The target is a DUF995 domain-containing protein from Alphaproteobacteria, and the sequence here may be just one domain of it.

Target sequence: MISALAIALALAVQTPTAADLAPVFGNTLLSTYPDGRTAKAWLTPDGRFTGQGRQGVRNGGTWRVRDGKLCFSLRRPIIVPGAYCTPIVRGGIGTRWTATAFTGETITVELVAGR

Starting binder: MSEKVKKQYEELERILKEGDSGKLMSLFLDVGAELVRMEEELRRNAGSESEEIREIRKLYKETKELYDVLYEFVKRRAEQQ

Predicted starting complex, target first:
Amino acid sequence: MISALAIALALAVQTPTAADLAPVFGNTLLSTYPDGRTAKAWLTPDGRFTGQGRQGVRNGGTWRVRDGKLCFSLRRPIIVPGAYCTPIVRGGIGTRWTATAFTGETITVELVAGR
Amino acid sequence: MSEKVKKQYEELERILKEGDSGKLMSLFLDVGAELVRMEEELRRNAGSESEEIREIRKLYKETKELYDVLYEFVKRRAEQQ
Repeated sequence: MISALAIALALAVQTPTAADLAPVFGNTLLSTYPDGRTAKAWLTPDGRFTGQGRQGVRNGGTWRVRDGKLCFSLRRPIIVPGAYCTPIVRGGIGTRWTATAFTGETITVELVAGR
Repeated sequence: MSEKVKKQYEELERILKEGDSGKLMSLFLDVGAELVRMEEELRRNAGSESEEIREIRKLYKETKELYDVLYEFVKRRAEQQ
């Protein structure tokens, strides 16, 4: 017989899916770089995003969930080869986590209310 | 070649020697952002023959060449993933 504790632990390790991104839509993923500069991303359910890079340049492209991670492909204004992926952390507004930026730098990401 | 772009090529040489893909991506993104800004400036001043705009045109061409080199290195790294 599987104990309630074993069931709870199994549920806690479930791979994130695109459904876990629902709180992101309509809100902002705010990334803070080690030097204090910030970047922003705005995702829509159709797999597209717009954003603003740490140099202030507006950008955009596509996103998808792959292997439990949120992965971006930058398409505008320049195309960046490859896909760049960050963890999906379950939670609502104010959830913060660390990720690896396109540059390999460790950044802090926060889900912030609004655009 | 402008001194700014010479220093950027020197930085690229160091990055390639060290094999630091994060610094490669950072340089690529920075150079790309510079091109976007120069493209906007040149568009706003289409037809100008001022010395300032001629200098920006020269810098743009040199930076575009560097950008194309960086793009190929970034692309090759992405293909290895």

The site is made mostly of loops, with a hydrophobic stretch from target P77 to P81, the F102–T103 pair, and polar R54 and Q55. The binder meets it with helices 2 and 3. All structures and outcomes are computed, and none is measured by experiment. Each trial modifies the best design so far, called the template.

## Trial 1: R77A

Swap in R77A and the binder is predicted to bind much like the template. Neither arginine nor alanine at this helix 3 position holds a steady target contact, so the long, charged side chain seems dispensable. The template stays.

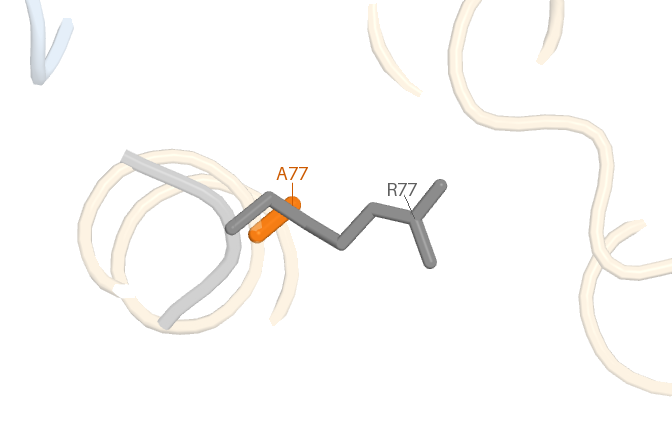
R77A, with the old side chain gray and the new one orange; target residues, blue in close-ups, are too distant to appear here. Here and below, any dashes link polar atoms that lie close in one sampled model; some don't hold up in repeat predictions, and the text doesn't count them.

## Trial 2: S26G

The modeled complex suggests that S26G leaves binding about the same. On helix 2, serine hydrogen-bonds to target R54, whereas glycine only grazes R54 and T103. Binder M25 loses contact with T103, but binder D30 gains a salt bridge to R54, which may compensate. The change is not kept.

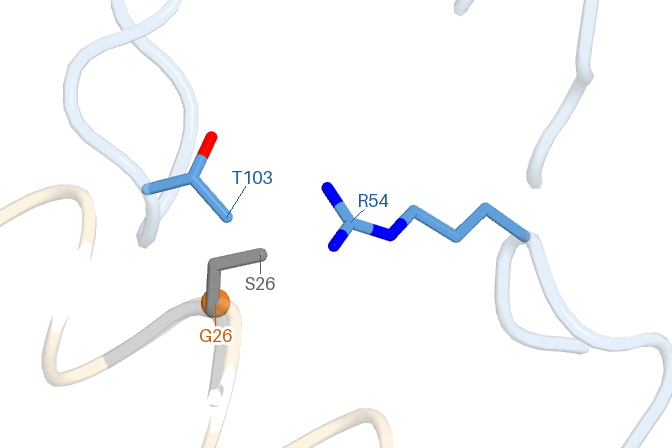
S26G with target R54 and T103.

## Trial 3: K23Y

K23Y probably impairs binding severely. The helix 2 lysine has no steady target contact, yet with tyrosine the binder cannot be placed reliably. The contacts do not explain this, and K23 stays.

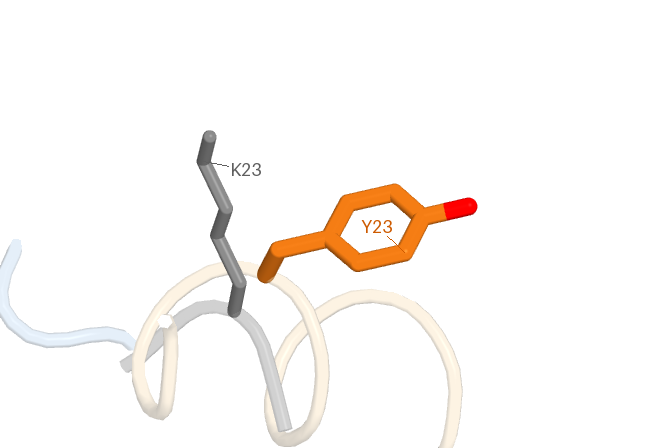
K23Y, with no target residue close enough to draw.

## Trial 4: A78V

The A78V variant gains predicted affinity. Alanine on helix 3 rests against target P81, and the larger, branched valine also reaches G82, plausibly covering more of this loop. The salt bridge from binder D30 to target R54 appears too, though it came without a net gain in trial 2. A78V enters the template.

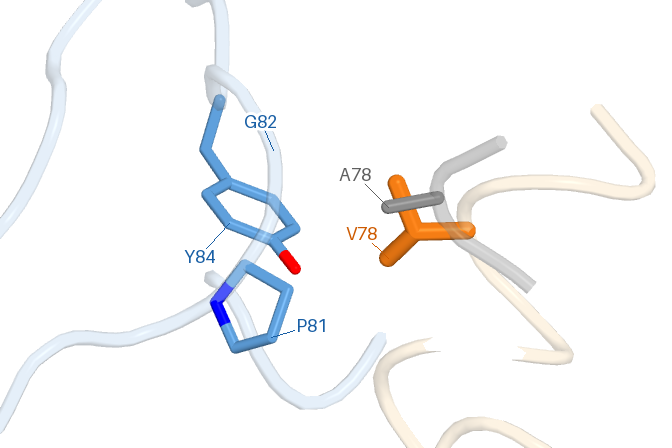
A78V with target P81, G82 and Y84.

## Trial 5: E52K

When E52K is applied, predicted binding holds about steady. This reverses a charge on helix 3, but neither side chain engages the target consistently, which likely explains the indifference. E52 stays.

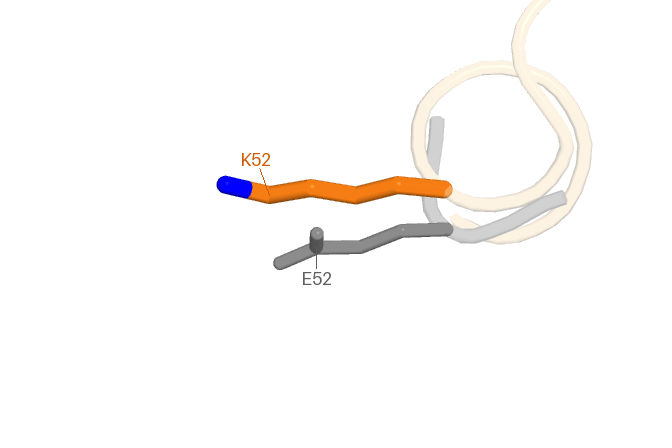
E52K, with no target residue within drawing range.

## Trial 6: F28M, D30N, G32N

Swap in F28M, D30N and G32N and the predicted result is a far weaker binder, with no dependable placement on the target. All three sit on helix 2. In the template, F28 lies against target I78, V80 and P81, D30 pairs with R54 and hydrogen-bonds to Q55, and G32 skims I78. The changes remove an aromatic ring, neutralize a charge and add bulk close to the target. Any of these could be responsible, and all are dropped.

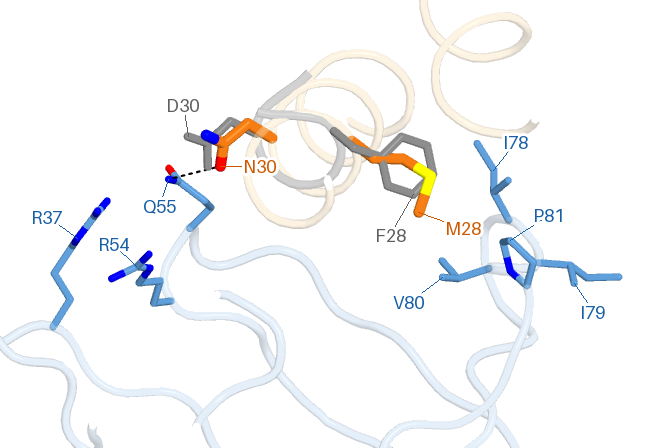
F28M and D30N with target R37, R54, Q55 and I78 through P81.

## Trial 7: R54K

The modeled complex suggests that R54K in the binder has little effect on binding. This helix 3 position keeps its positive charge and still has no steady target partner. Binder R37 picks up packing against target Q55, with no evident benefit. The template stays.

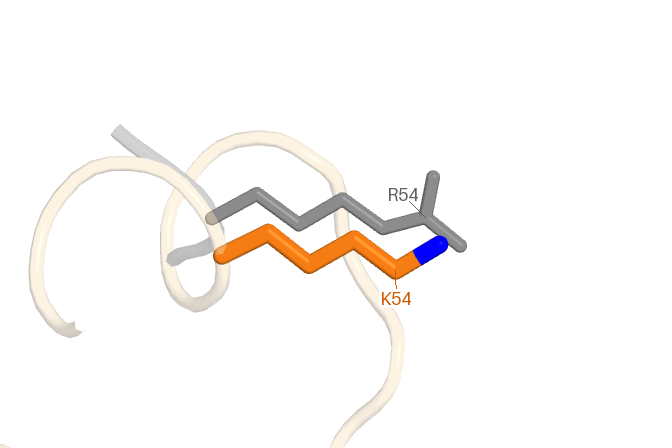
Binder R54K, with no target residue near enough to show.

## Trial 8: L29F

L29F probably weakens binding greatly. In the template, this helix 2 leucine lightly touches target V80, F102 and T103. Phenylalanine packs against L74, V80 and F102, but binder M25 loses V80 and T103. The larger ring may win its contacts by displacing that neighbor. L29 stays.

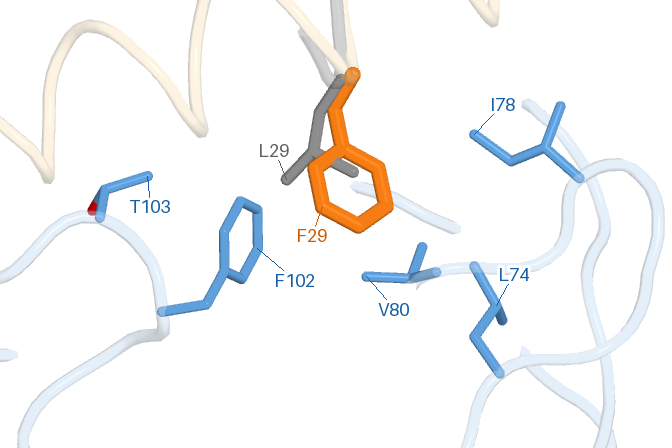
L29F with target L74, I78, V80, F102 and T103.

## Trial 9: S26Y

The S26Y variant loses predicted affinity. Tyrosine retains serine's hydrogen bond to target R54 and its contact with T103, adds a hydrogen bond to E105, and packs against R54 and E105. Farther along helix 2, however, binder A33 and R37 both lose hold of target Q55. Since glycine is tolerated here, the trouble may be bulk that shifts the helix. The change is dropped.

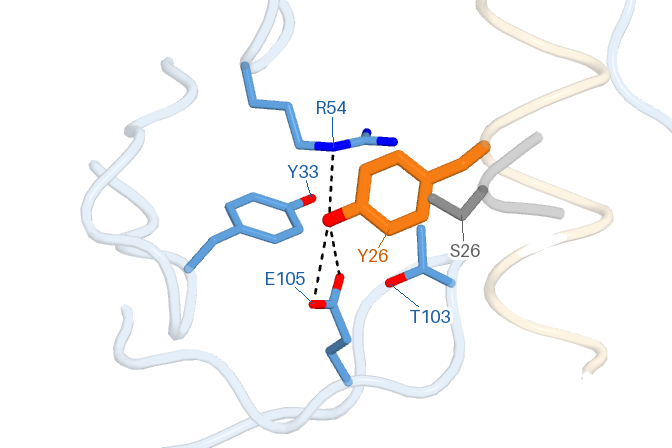
S26Y with target Y33, R54, T103 and E105.

## Trial 10: M25I, D30E, Y71S

When M25I, D30E and Y71S are applied, predicted binding falls sharply, and no reliable bound arrangement emerges. In the template's helix 2, M25 covers target V80, F102 and T103, and D30 engages R54 and Q55. Y71 on helix 3 lies against P81. Isoleucine branches near the backbone, glutamate moves the charge outward, and serine gives up the ring. Their effects cannot be separated, and none is kept.

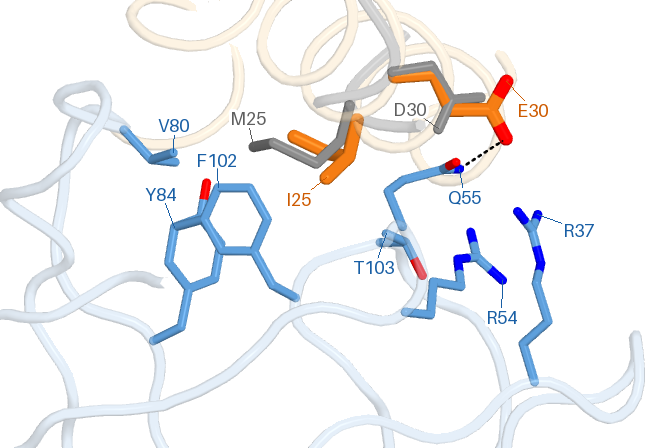
M25I and D30E with target R37, R54, Q55, V80, Y84, F102 and T103.

## Trial 11: R37K, M38A, K64R

Swap in R37K, M38A and K64R and the design is predicted to be a stronger binder. On helix 2, lysine preserves arginine's hydrogen bond to the backbone of target Q55 and also lies against V57, a hydrophobic partner suited to its carbon chain. Positions 38 on helix 2 and 64 on helix 3 have no steady target contact before or after, and binder F28 loses I78. The V57 contact is a plausible contributor, but no change is isolated. All three enter the template.

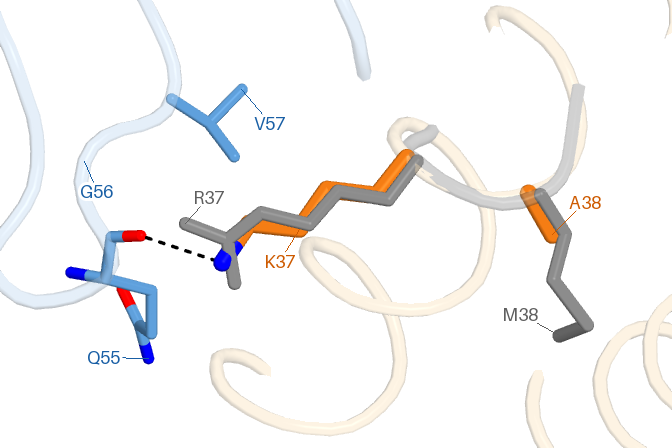
R37K and M38A with target Q55, G56 and V57.

## Trial 12: L29G

The modeled complex suggests that L29G greatly loosens binding. Leucine packs against target F102 in this template, while glycine only brushes Q55, and binder M25 again loses V80 and T103. Glycine may leave a gap and make helix 2 less stable. Together with L29F, this suggests that the position needs a side chain of about leucine's size. L29 stays.

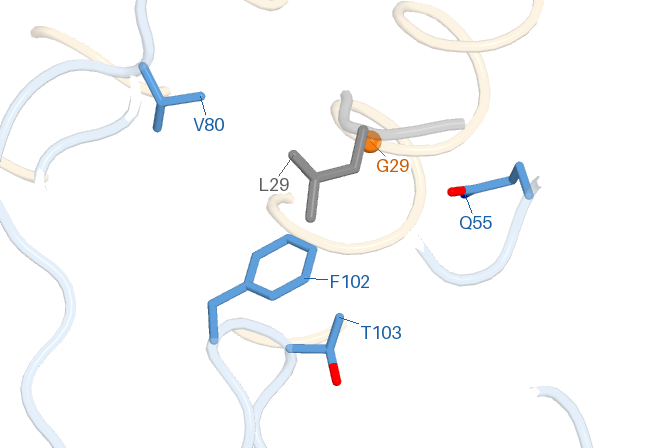
L29G with target Q55, V80, F102 and T103.

## Trial 13: G32V

G32V probably impairs binding heavily. Valine turns glycine's glancing contact with target I78 into real packing, but binder M25 comes away from V80 and T103. Glycine may be what lets helix 2 sit close to the loop, with valine propping it away. G32 stays.

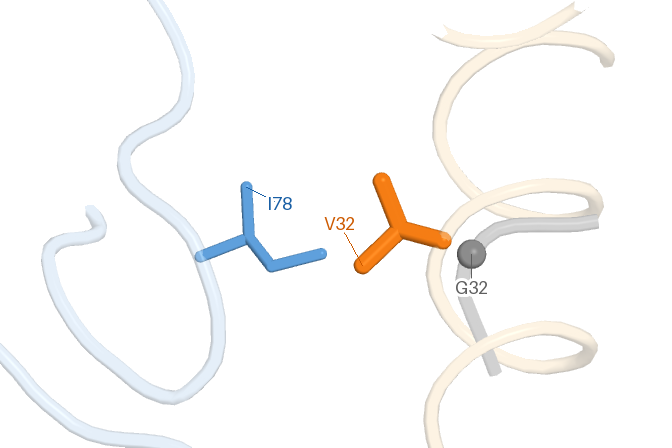
G32V with target I78.

## Trial 14: G22A, K23P, K75N

The variant with G22A, K23P and K75N loses much of its predicted affinity. On helix 2, G22 grazes target T103 and G104, while alanine grazes only T103. K23 lightly touches T103 in this template, and proline has no steady contact. On helix 3, asparagine meets P81 more fully than K75 does, but binder M25 loses V80. Proline could distort helix 2, although the trial cannot single it out. All three are dropped.

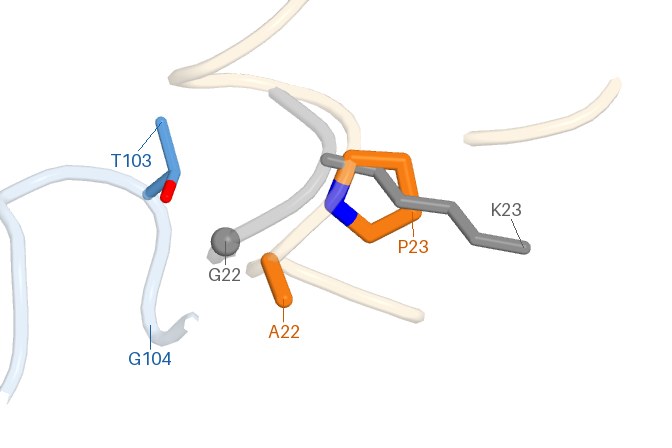
G22A and K23P with target T103 and G104.

## Trial 15: K37E

When K37E is applied, binding is expected to weaken. Glutamate on helix 2 still packs against target V57, but it cannot donate a hydrogen bond to the Q55 backbone as lysine and arginine do. Losing that bond, the positive charge or both likely explains the decline. K37 stays.

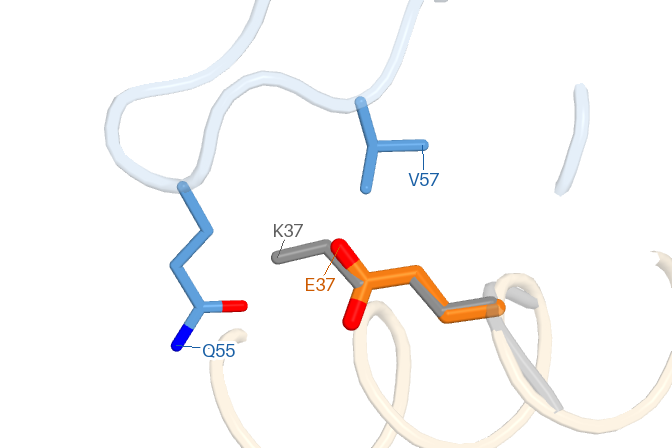
K37E with target Q55 and V57.

## Trial 16: Y67H

Swap in Y67H and the modeled binder ends up stronger. Both rings pack against target I78 from helix 3, and with histidine, binder V36 reaches I78 as well. The smaller ring may let the two helices settle more closely around that side chain. Y67H is kept.

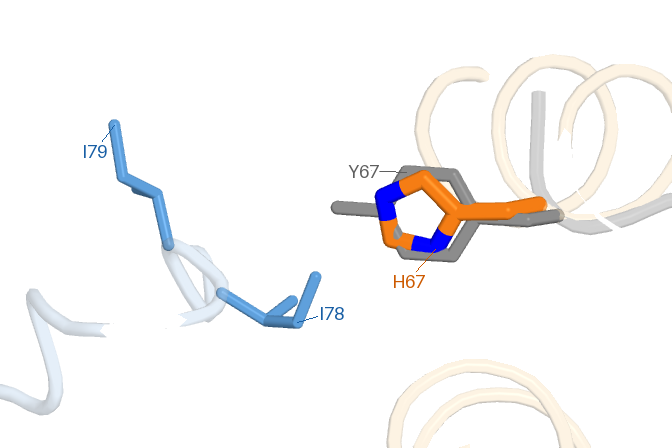
Y67H with target I78 and I79.

## The resulting design

The best design overall carries R37K, M38A, K64R, Y67H and A78V. It is predicted to bind far better than the starting binder, and its interface is modeled with confidence.

Final binder: MSEKVKKQYEELERILKEGDSGKLMSLFLDVGAELVKAEEELRRNAGSESEEIREIRKLYKETRELHDVLYEFVKRRVEQQ

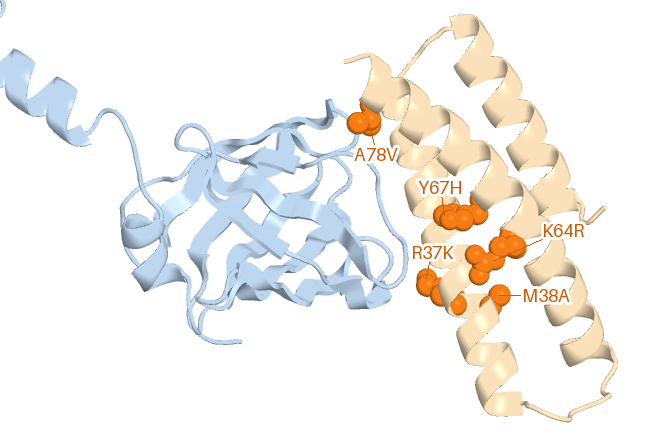
The whole final complex, with the target pale blue, the binder pale orange and the side chains that differ from the start as orange spheres.

## What this target wants

The predictions favor a close hydrophobic fit along helix 2. Binder M25 covers target V80, F102 and T103, F28 meets V80 and P81, and V36 spans V57, P77 and I78. Position 29 favors leucine over a ring or no side chain, and position 32 favors glycine over valine. On helix 3, histidine at 67 suits target I78, while Y71, V74, K75 and V78 gather around P81, with valine preferred to alanine at 78.

At the polar edge, the models favor a small residue at binder position 26 and a positively charged hydrogen-bond donor at 37 for the target Q55 backbone. Binder D30 pairs with target R54 and Q55 in the final model, though it is never changed alone.

The predictions argue against added bulk at binder positions 26, 29 and 32, glutamate at 37 and, for unclear reasons, tyrosine at 23. Above all, they disfavor new contacts that come at the expense of existing ones, especially the hold of binder M25 on target V80.